Student: One arginine gives an SH2 domain its character: the conserved one that, in this family, usually grips phosphotyrosine. Here the target is an SH2 domain-containing protein from Brugia timori, and the binder is a small helical protein.
Target sequence: MSRDETDALLNARGVNGDYLVRDSESNPGDYSISLKAAGRNKHFWVQVDTTNKSFKIGTRTFVTMDDLLKHYMASPIYTNDKTNERLFLIKPLPR
Starting binder: GSSDSPLFQALLKKGEELAKTLPPKQRAQLEELIRQARKAPPEERDGGANQFKEFAKDNGVTAKEFLSLINSFIAQ

Predicted starting complex, target first:
């Protein structure tokens, strides 16, 4: 599923805080988290370390994708200091 | 895109200067975040400001000017 298809789905079916995990278009073998937000949706690169079988986002590393997702339910995944906006993953977009 | 802007070049230079003051592990982490911010495709680049904030919190980095530049650039 492309970024454009993901945006369309989030906009048609999602509420703010709904997310989904998709294959990265730009980085084959990696993932992207797409988050429904006010205004434009947000998209985050998740790198796969095939040697250590782990998932990396920025400098943080997680054993499973579920651990990564749970972390960003409790901590912001997106911040904007100009607006003081802080976004969290809330729930997966319903199928 | 935004990776070629004068602000990004200033960020790169400030980040490299800060990295020289850090222990090797923290230096490598900061250099990797700067590389990711520059190379991130538009479709996946929204995490950058938060990721620099996480790095600074985790490592006690207090270079106020550098963090301000990172937040302003990446939040756009």
């Amino acid at each position: 599923m492309s970024r454009d298809e993901t945006d369309a789905l989030l906009n048609a079916r999602g509420v703010n805080g709904d997310y989904l995990v998709r294959d990265s278009e730009s980085n084959p073998g990696d993932y992207s988290i797409s988050l429904k937000a006010a205004g434009r949706n947000k998209h985050f690169w998740v790198q796969v370390d095939t040697t250590n079988k782990s998932f990396k986002i920025g400098t943080r590393t997680f054993v499973t994708m579920d651990d990564l997702l749970k972390h960003y339910m409790a901590s912001p995944i997106y911040t904007n200091d100009k607006t003081n906006e802080r976004l969290f993953l809330i729930k997966p977009l319903p199928r | 895109g935004s990776s070629d802007s004068p602000l990004f070049q200033a960020l790169l230079k400030k980040g490299e200067e800060l990295a020289k003051t850090l222990p090797p592990k923290q230096r490598a982490q900061l250099e990797e975040l700067i590389r990711q911010a520059r190379k991130a495709p538009p479709e996946e680049r929204d995490g950058g400001a938060n990721q620099f904030k996480e790095f600074a919190k985790d490592n006690g980095v207090t270079a106020k000017e550098f963090l301000s530049l990172i937040n302003s650039f990446i939040a756009q």
In the target that arginine is R22, on a strand. What surrounds it, and how does the starting binder sit there?

Tutor: R22 shares the site with the target's R3, R40, K42 and R60, so much of the surface is positive. The target's W45, I57, I77 and Y78 add greasy and aromatic patches. The binder lays its helix 3 across this, with D46 paired to R40, E54 and D58 to R60, and K53 to D81. Everything here, structures and binding outcomes alike, is computed; nothing has been measured in a laboratory.

Student: Quick question on the first trial: does N50Q, in the binder's helix 3, make it bind the target better?

Tutor: Yes, predicted binding goes up, so Q50 joins the parent. N50's side chain hydrogen-bonds to the backbone of the target's P76 and touches I77 and Y78. Q50 keeps both of those neighbors but bonds to the backbone of T79 instead. The longer side chain probably reaches that strand more comfortably. Nearby, the binder's E43 also gains a salt bridge with the target's R3.

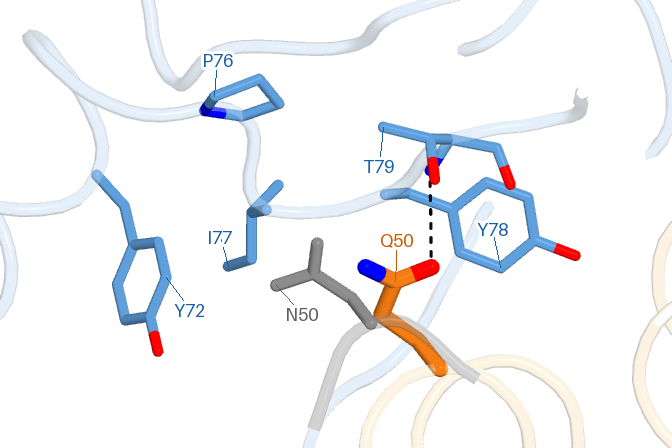
Close-up of N50Q, with the old side chain in gray, the new one in orange and the target's Y72, P76, I77, Y78 and T79 in blue. Throughout, dashed lines are the polar contacts of just the one model drawn; the text goes by what most predictions agree on, which may be fewer bonds.

Student: Would Q51F+I74N strengthen how the binder grips the target? One is in helix 3, the other in helix 4.

Tutor: No, the pair is predicted to weaken the grip, and the parent stays. Q51 rests on the target's I57 and G58; F51 keeps both and adds Y72. I74 touches Y78 and N80, and N74 loses Y78 while its side chain bonds to the backbone of T79. Trading a greasy side chain for a polar one beside Y78 may hurt, but the two mutations can't be separated. E43's salt bridge with R3 also disappears.

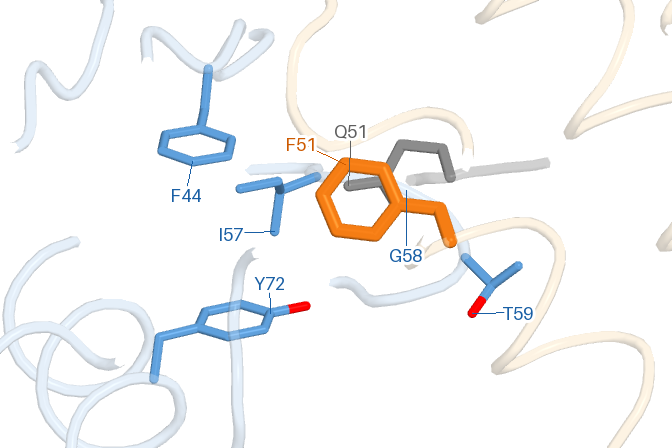
Close-up of Q51F, with the target's F44, I57, G58, T59 and Y72.

Student: Judge the L33E+Q51M variant, which changes helix 2 and helix 3: does binding to the target drop?

Tutor: Yes, it drops in the prediction, so neither mutation is kept. L33 lies against the target's G58 and T59. E33 stays there and gains a salt bridge with K56, while M51 keeps I57 and G58 and adds F44. On paper those are gains. The losses are elsewhere: the binder's P41 leaves S26 and E44 leaves W45. Perhaps the new side chains shift the helices slightly, though the contacts don't prove it.

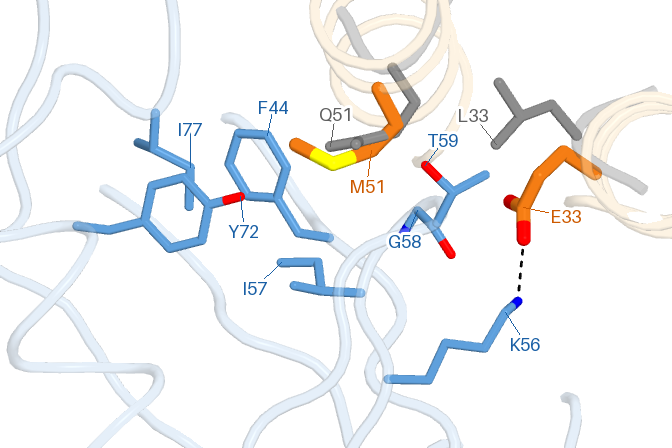
Close-up of Q51M and L33E, with the target's F44, K56, I57, G58, T59, Y72 and I77.

Student: Does Q29T+Q50T make the binder bind the target better? Q29 is in helix 2, and Q50 is the residue gained in the first trial.

Tutor: No, it is predicted to bind far worse, and the parent stands. T29 touches the target's T59, which Q29 only grazes. T50 still bonds to T79, through both its backbone and its side chain, but no longer touches Y78. A shorter side chain probably covers less of that strand. E43's salt bridge with R3 is lost too, and the pair leaves the blame shared.

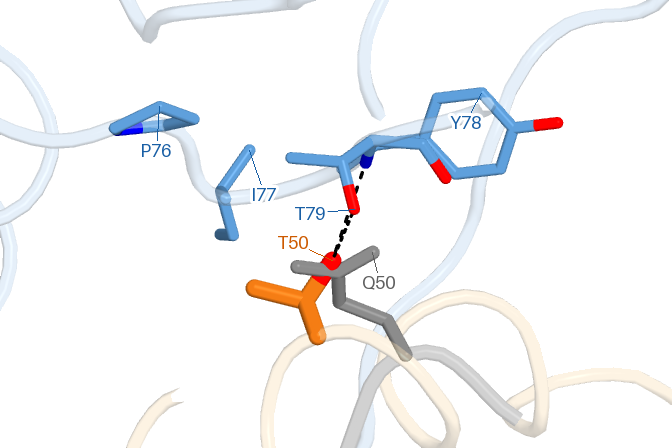
Close-up of Q50T, with the target's P76, I77, Y78 and T79.

Student: Would E44R+A75N strengthen the binder's hold on the target? E44 is in helix 3 and A75 in helix 4.

Tutor: No, the hold is predicted to weaken, so both are dropped. E44 hydrogen-bonds to the target's S32 and touches H43 and W45. R44 keeps H43 and W45 but swaps S32 for N27. N75 stays against K82 and gains a hydrogen bond to N80. A likely reason is charge: an arginine replaces an acid on a surface that already carries R3 and R22. A75N could still share the blame.

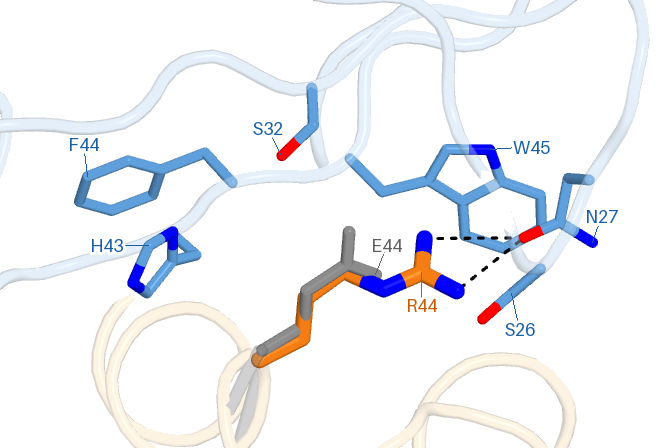
Close-up of E44R, with the target's S26, N27, S32, H43, F44 and W45.

Student: Judge I74L on its own, in helix 4: does binding drop?

Tutor: Yes, predicted binding drops, and I74 stays in the parent. I74 touches the target's Y78 and N80, and its backbone bonds to N80. L74 keeps Y78, loses N80, and has its backbone bonded to Y78 instead. The two side chains are equally greasy and nearly the same size, so the contacts give no firm reason for the loss.

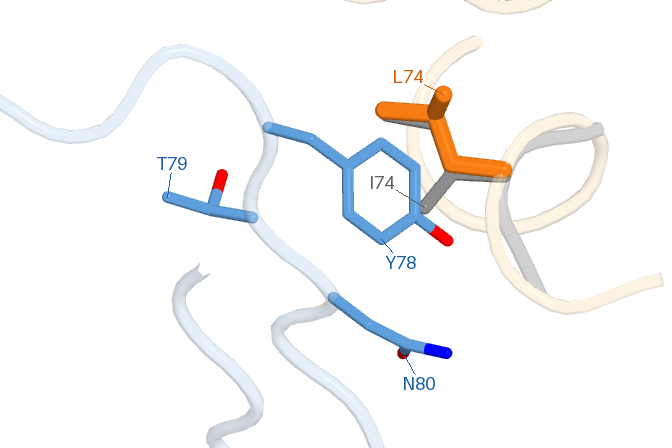
Close-up of I74L, with the target's Y78, T79 and N80.

Student: Does Q51S+F73Q, in helices 3 and 4, improve binding to the target?

Tutor: No, the pair is predicted to bind worse, and the parent is unchanged. S51 keeps the target's G58 but lets go of I57, plausibly because it is too short. F73 only grazes R40, and Q73 has no lasting contact at all. Around them, the binder's Q36 loses W45 and E43 loses its salt bridge with R3. Which mutation matters more is unknown.

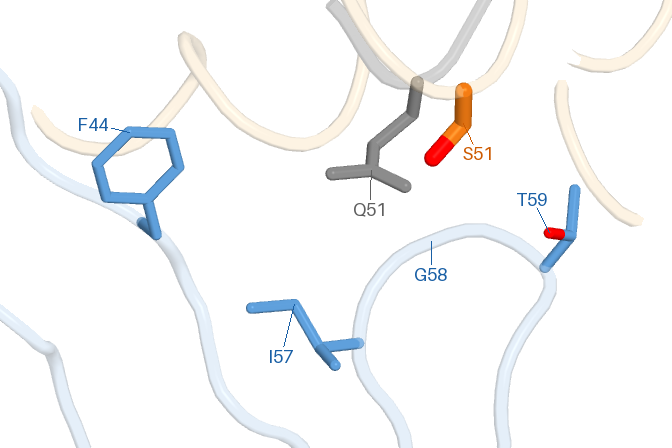
Close-up of Q51S, with the target's F44, I57, G58 and T59.

Student: Would D46N, a single mutation in helix 3, strengthen the grip?

Tutor: No, the grip is predicted to weaken, so D46 stays. In the parent, D46 forms salt bridges with the target's R40 and K42 and also touches Y78. N46 is almost the same size, but only the Y78 contact remains. Since the main change is the missing negative charge, losing the attraction to two positive residues is the likely cause.

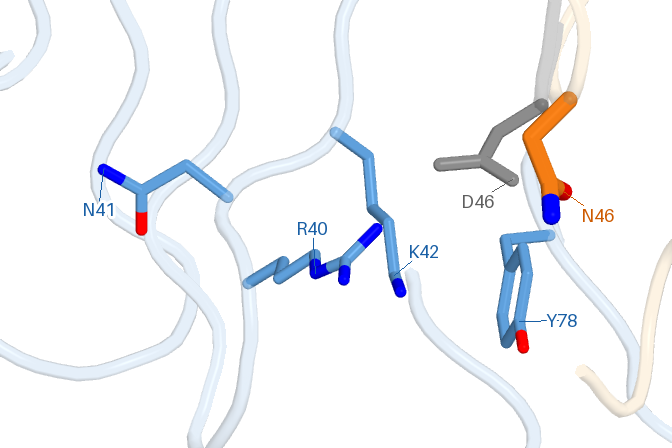
Close-up of D46N, with the target's R40, N41, K42 and Y78.

Student: Judge K53P, in the same helix: does binding to the target drop?

Tutor: Yes, it is predicted to drop sharply, and K53 is retained. K53 hydrogen-bonds to the target's T79, both side chain and backbone, and pairs with D81. With P53, the model can no longer place this residue with confidence. Proline lacks the positive charge and usually disrupts a helix, so it probably costs both the contacts and the shape that presents them.

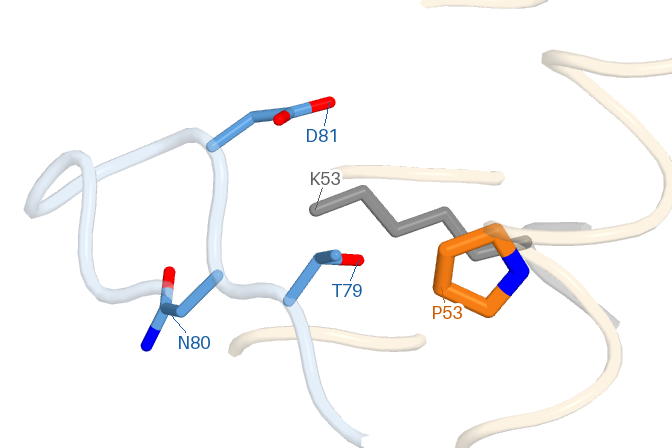
Close-up of K53P, with the target's T79, N80 and D81.

Student: Does E43Y+N71D, in helices 3 and 4, make the binder bind the target better?

Tutor: Yes, predicted binding goes up, and both mutations enter the parent. E43 touches the target's R3 and H43 and has a salt bridge with R3. Y43 gives up that bridge but still covers both residues, and its broad aromatic ring may suit them well. D71 lies near D81, which has the same charge, so that contact doesn't look helpful. The pair was tried together, so neither mutation can claim the gain.

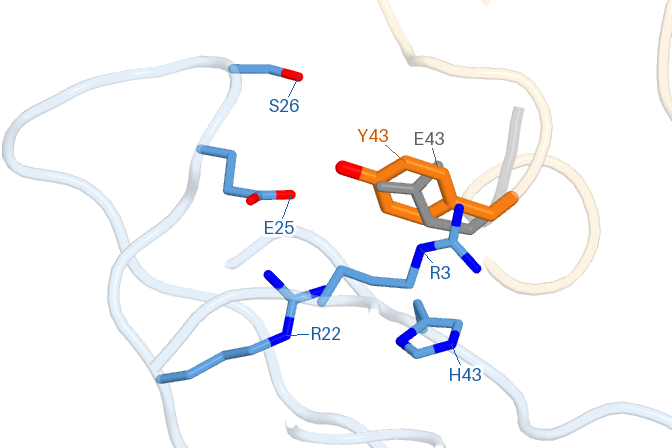
Close-up of E43Y, with the target's R3, R22, E25, S26 and H43.

Student: I74L returns, now joined by Q9E in helix 1. Would Q9E+I74L strengthen binding in this new parent?

Tutor: Yes, it is predicted to strengthen binding, so E9 and L74 are carried forward. Residue 9 has no lasting contact with the target before or after. L74 again keeps Y78 and gives up N80. Nearby, the binder's Q50 gains I77 and a hydrogen bond to T79's side chain, while K53 loses its salt bridge with D81. The same leucine lost in the earlier parent, so its value may depend on its surroundings or on Q9E; the contacts don't settle which.

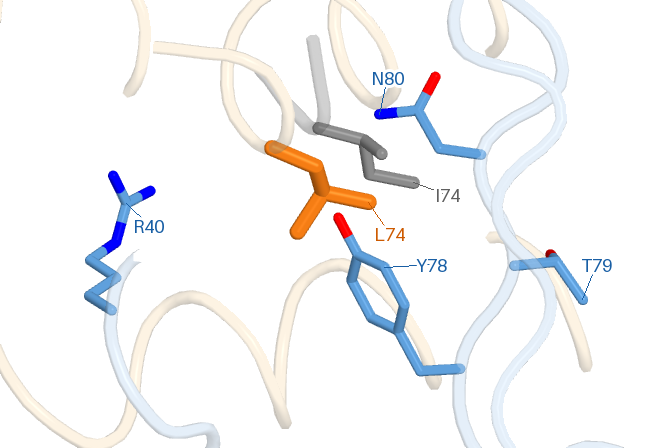
Close-up of I74L, with the target's R40, Y78, T79 and N80.

Student: Judge Y43M+S72H, in helices 3 and 4: does binding drop?

Tutor: Yes, a large drop is predicted, and the parent keeps Y43 and S72. M43 still touches the target's R3 and H43 and even adds D7, while H72 keeps the hydrogen bond to K82. The binder's S68, however, loses its bonds to K82. Losing the aromatic ring at 43 is a plausible cause, but S72H is not ruled out.

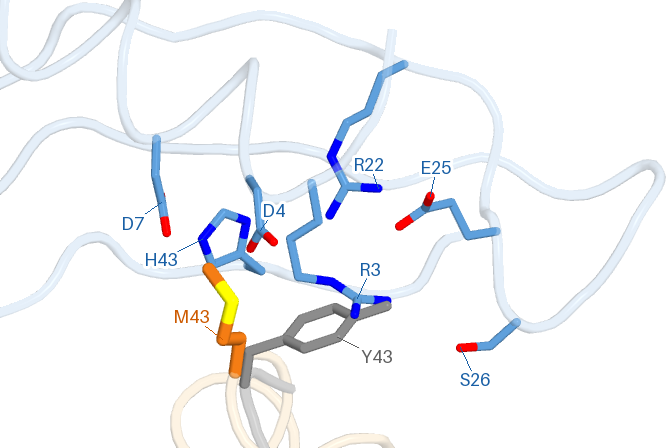
Close-up of Y43M, with the target's R3, D4, D7, R22, E25, S26 and H43.

Student: Does L33R+A75I, in helices 2 and 4, bind the target better?

Tutor: No, it is predicted to bind far worse, and the parent holds. L33 covers the target's G58 and T59, and A75 merely grazes N80 and T83. After the change, the model places neither residue reliably. A bulky positive charge probably suits the leucine's spot poorly, especially with the target's K56 close by, but A75I may contribute.

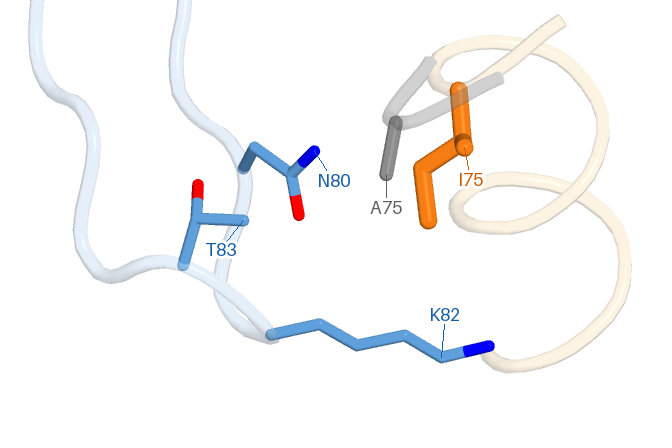
Close-up of A75I, with the target's N80, K82 and T83.

Student: Would A56I, in helix 3, strengthen the grip?

Tutor: No, predicted binding stays roughly where it was, and A56 remains. Neither the alanine nor the isoleucine has a lasting contact with the target, so added bulk here probably has nothing on the target to press against.

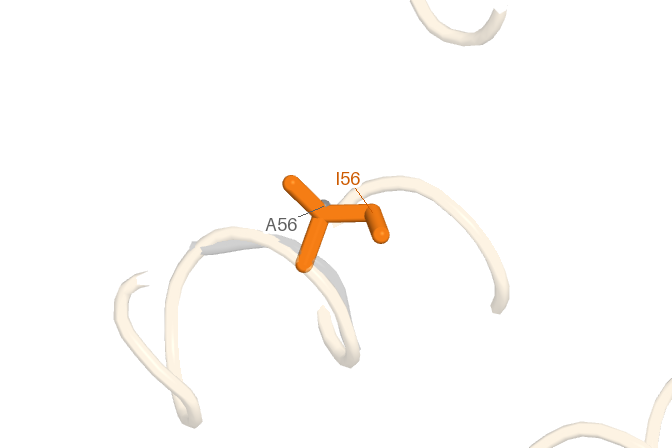
Close-up of A56I, with no target residue close enough to be drawn.

Student: Judge S68D, in helix 4: does binding to the target drop?

Tutor: No, it holds about steady in the prediction, and S68 is kept. S68 hydrogen-bonds to the target's K82 through its backbone and its side chain. D68 only grazes K82, despite the opposite charge. Those bonds perhaps contribute little overall.

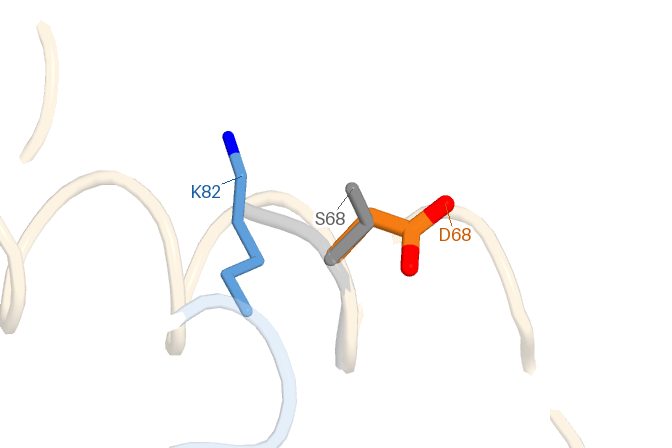
Close-up of S68D, with the target's K82.

Student: Does Q50H+A75V, in helices 3 and 4, improve binding?

Tutor: No, the pair is predicted to bind worse, so Q50 and A75 stay. H50 still bonds to T79 and touches I77 and Y78, and it gains a bond to I77's backbone, but it loses F44. V75 grazes the target much as A75 does. The contacts at these two positions don't clearly explain the loss. Elsewhere, the binder's Q51 leaves I57.

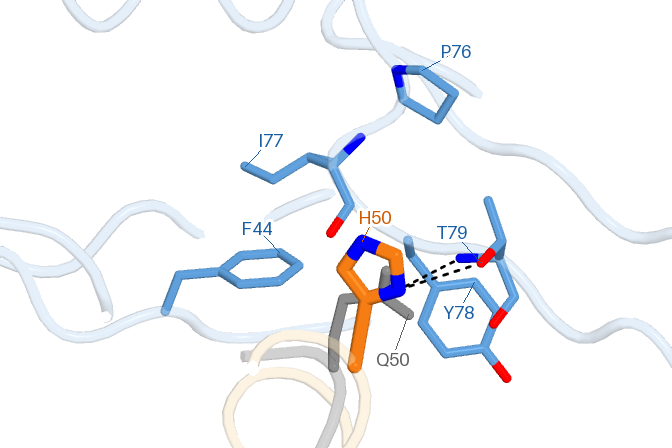
Close-up of Q50H, with the target's F44, P76, I77, Y78 and T79.

Student: Would Y43I, alone this time, strengthen the hold on the target?

Tutor: No, the hold is predicted to weaken greatly, and Y43 stays. I43 still touches the target's R3 and H43, and the binder's E44 even gains a salt bridge with R22. What is missing is the aromatic ring, so touching the same residues with a smaller, greasy side chain is probably not enough.

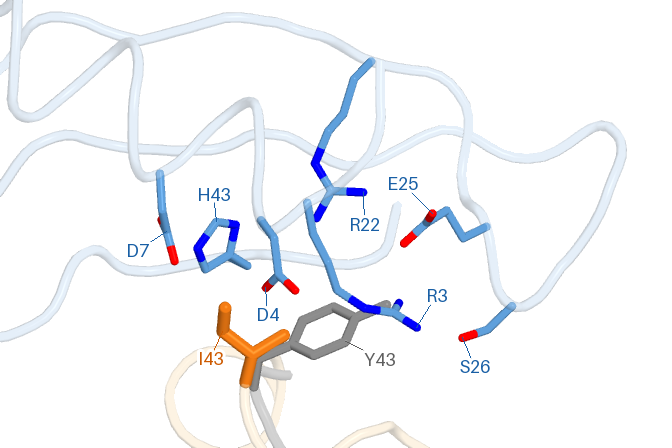
Close-up of Y43I, with the target's R3, D4, D7, R22, E25, S26 and H43.

Student: Which design stands at the end, and how does it compare with the start?

Tutor: The parent from the Q9E+I74L trial is the overall best, predicted to bind far better than the starting design. It carries Q9E, E43Y, N50Q, N71D and I74L.
Final binder: GSSDSPLFEALLKKGEELAKTLPPKQRAQLEELIRQARKAPPYERDGGAQQFKEFAKDNGVTAKEFLSLIDSFLAQ

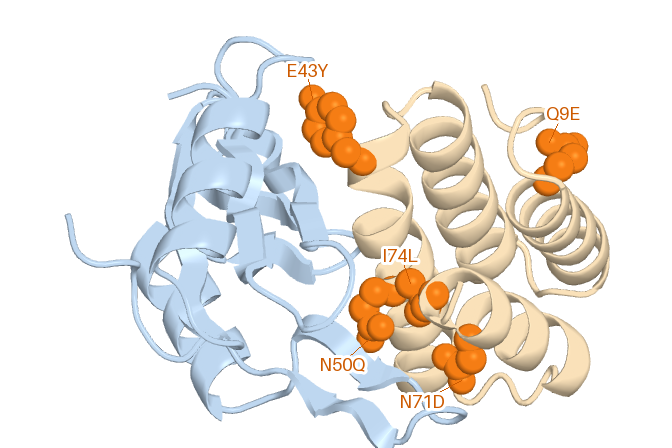
The whole final complex, with the target in pale blue, the binder in pale orange and the side chains that differ from the start as orange spheres.

Student: So what does this target want from a binder?

Tutor: The predictions favor a helix 3 that carries most of the interface. At 43, keep a tyrosine over the target's R3 and H43: isoleucine alone is far worse, and methionine fares badly too, though paired with S72H. At 46, keep a negative charge for R40 and K42, since asparagine alone loses ground. At 50, glutamine suits the strand from I77 to T79 better than asparagine; threonine and histidine also lose, each with a partner mutation.

At 53, keep the lysine that reaches T79, and keep proline out of that helix. E54 and D58 pair with R60 in the final model, but neither was varied, so their importance is only inferred. At 51, glutamine outlasts phenylalanine, methionine and serine, and at 33 leucine outlasts glutamate and arginine, though every one of those changes came with another. The same doubt covers arginine at 44, where an acid seems the safer choice.

In helix 4, a greasy residue at 74 suits Y78, but whether isoleucine or leucine is better seems to depend on the rest of the design. Positions 56 and 68 tolerate the single changes tried. Above all, avoid giving up negative charge facing the target's basic residues, or the aromatic ring at 43, and don't judge a mutation by its number of contacts alone: several variants keep or add contacts and are still predicted to bind worse.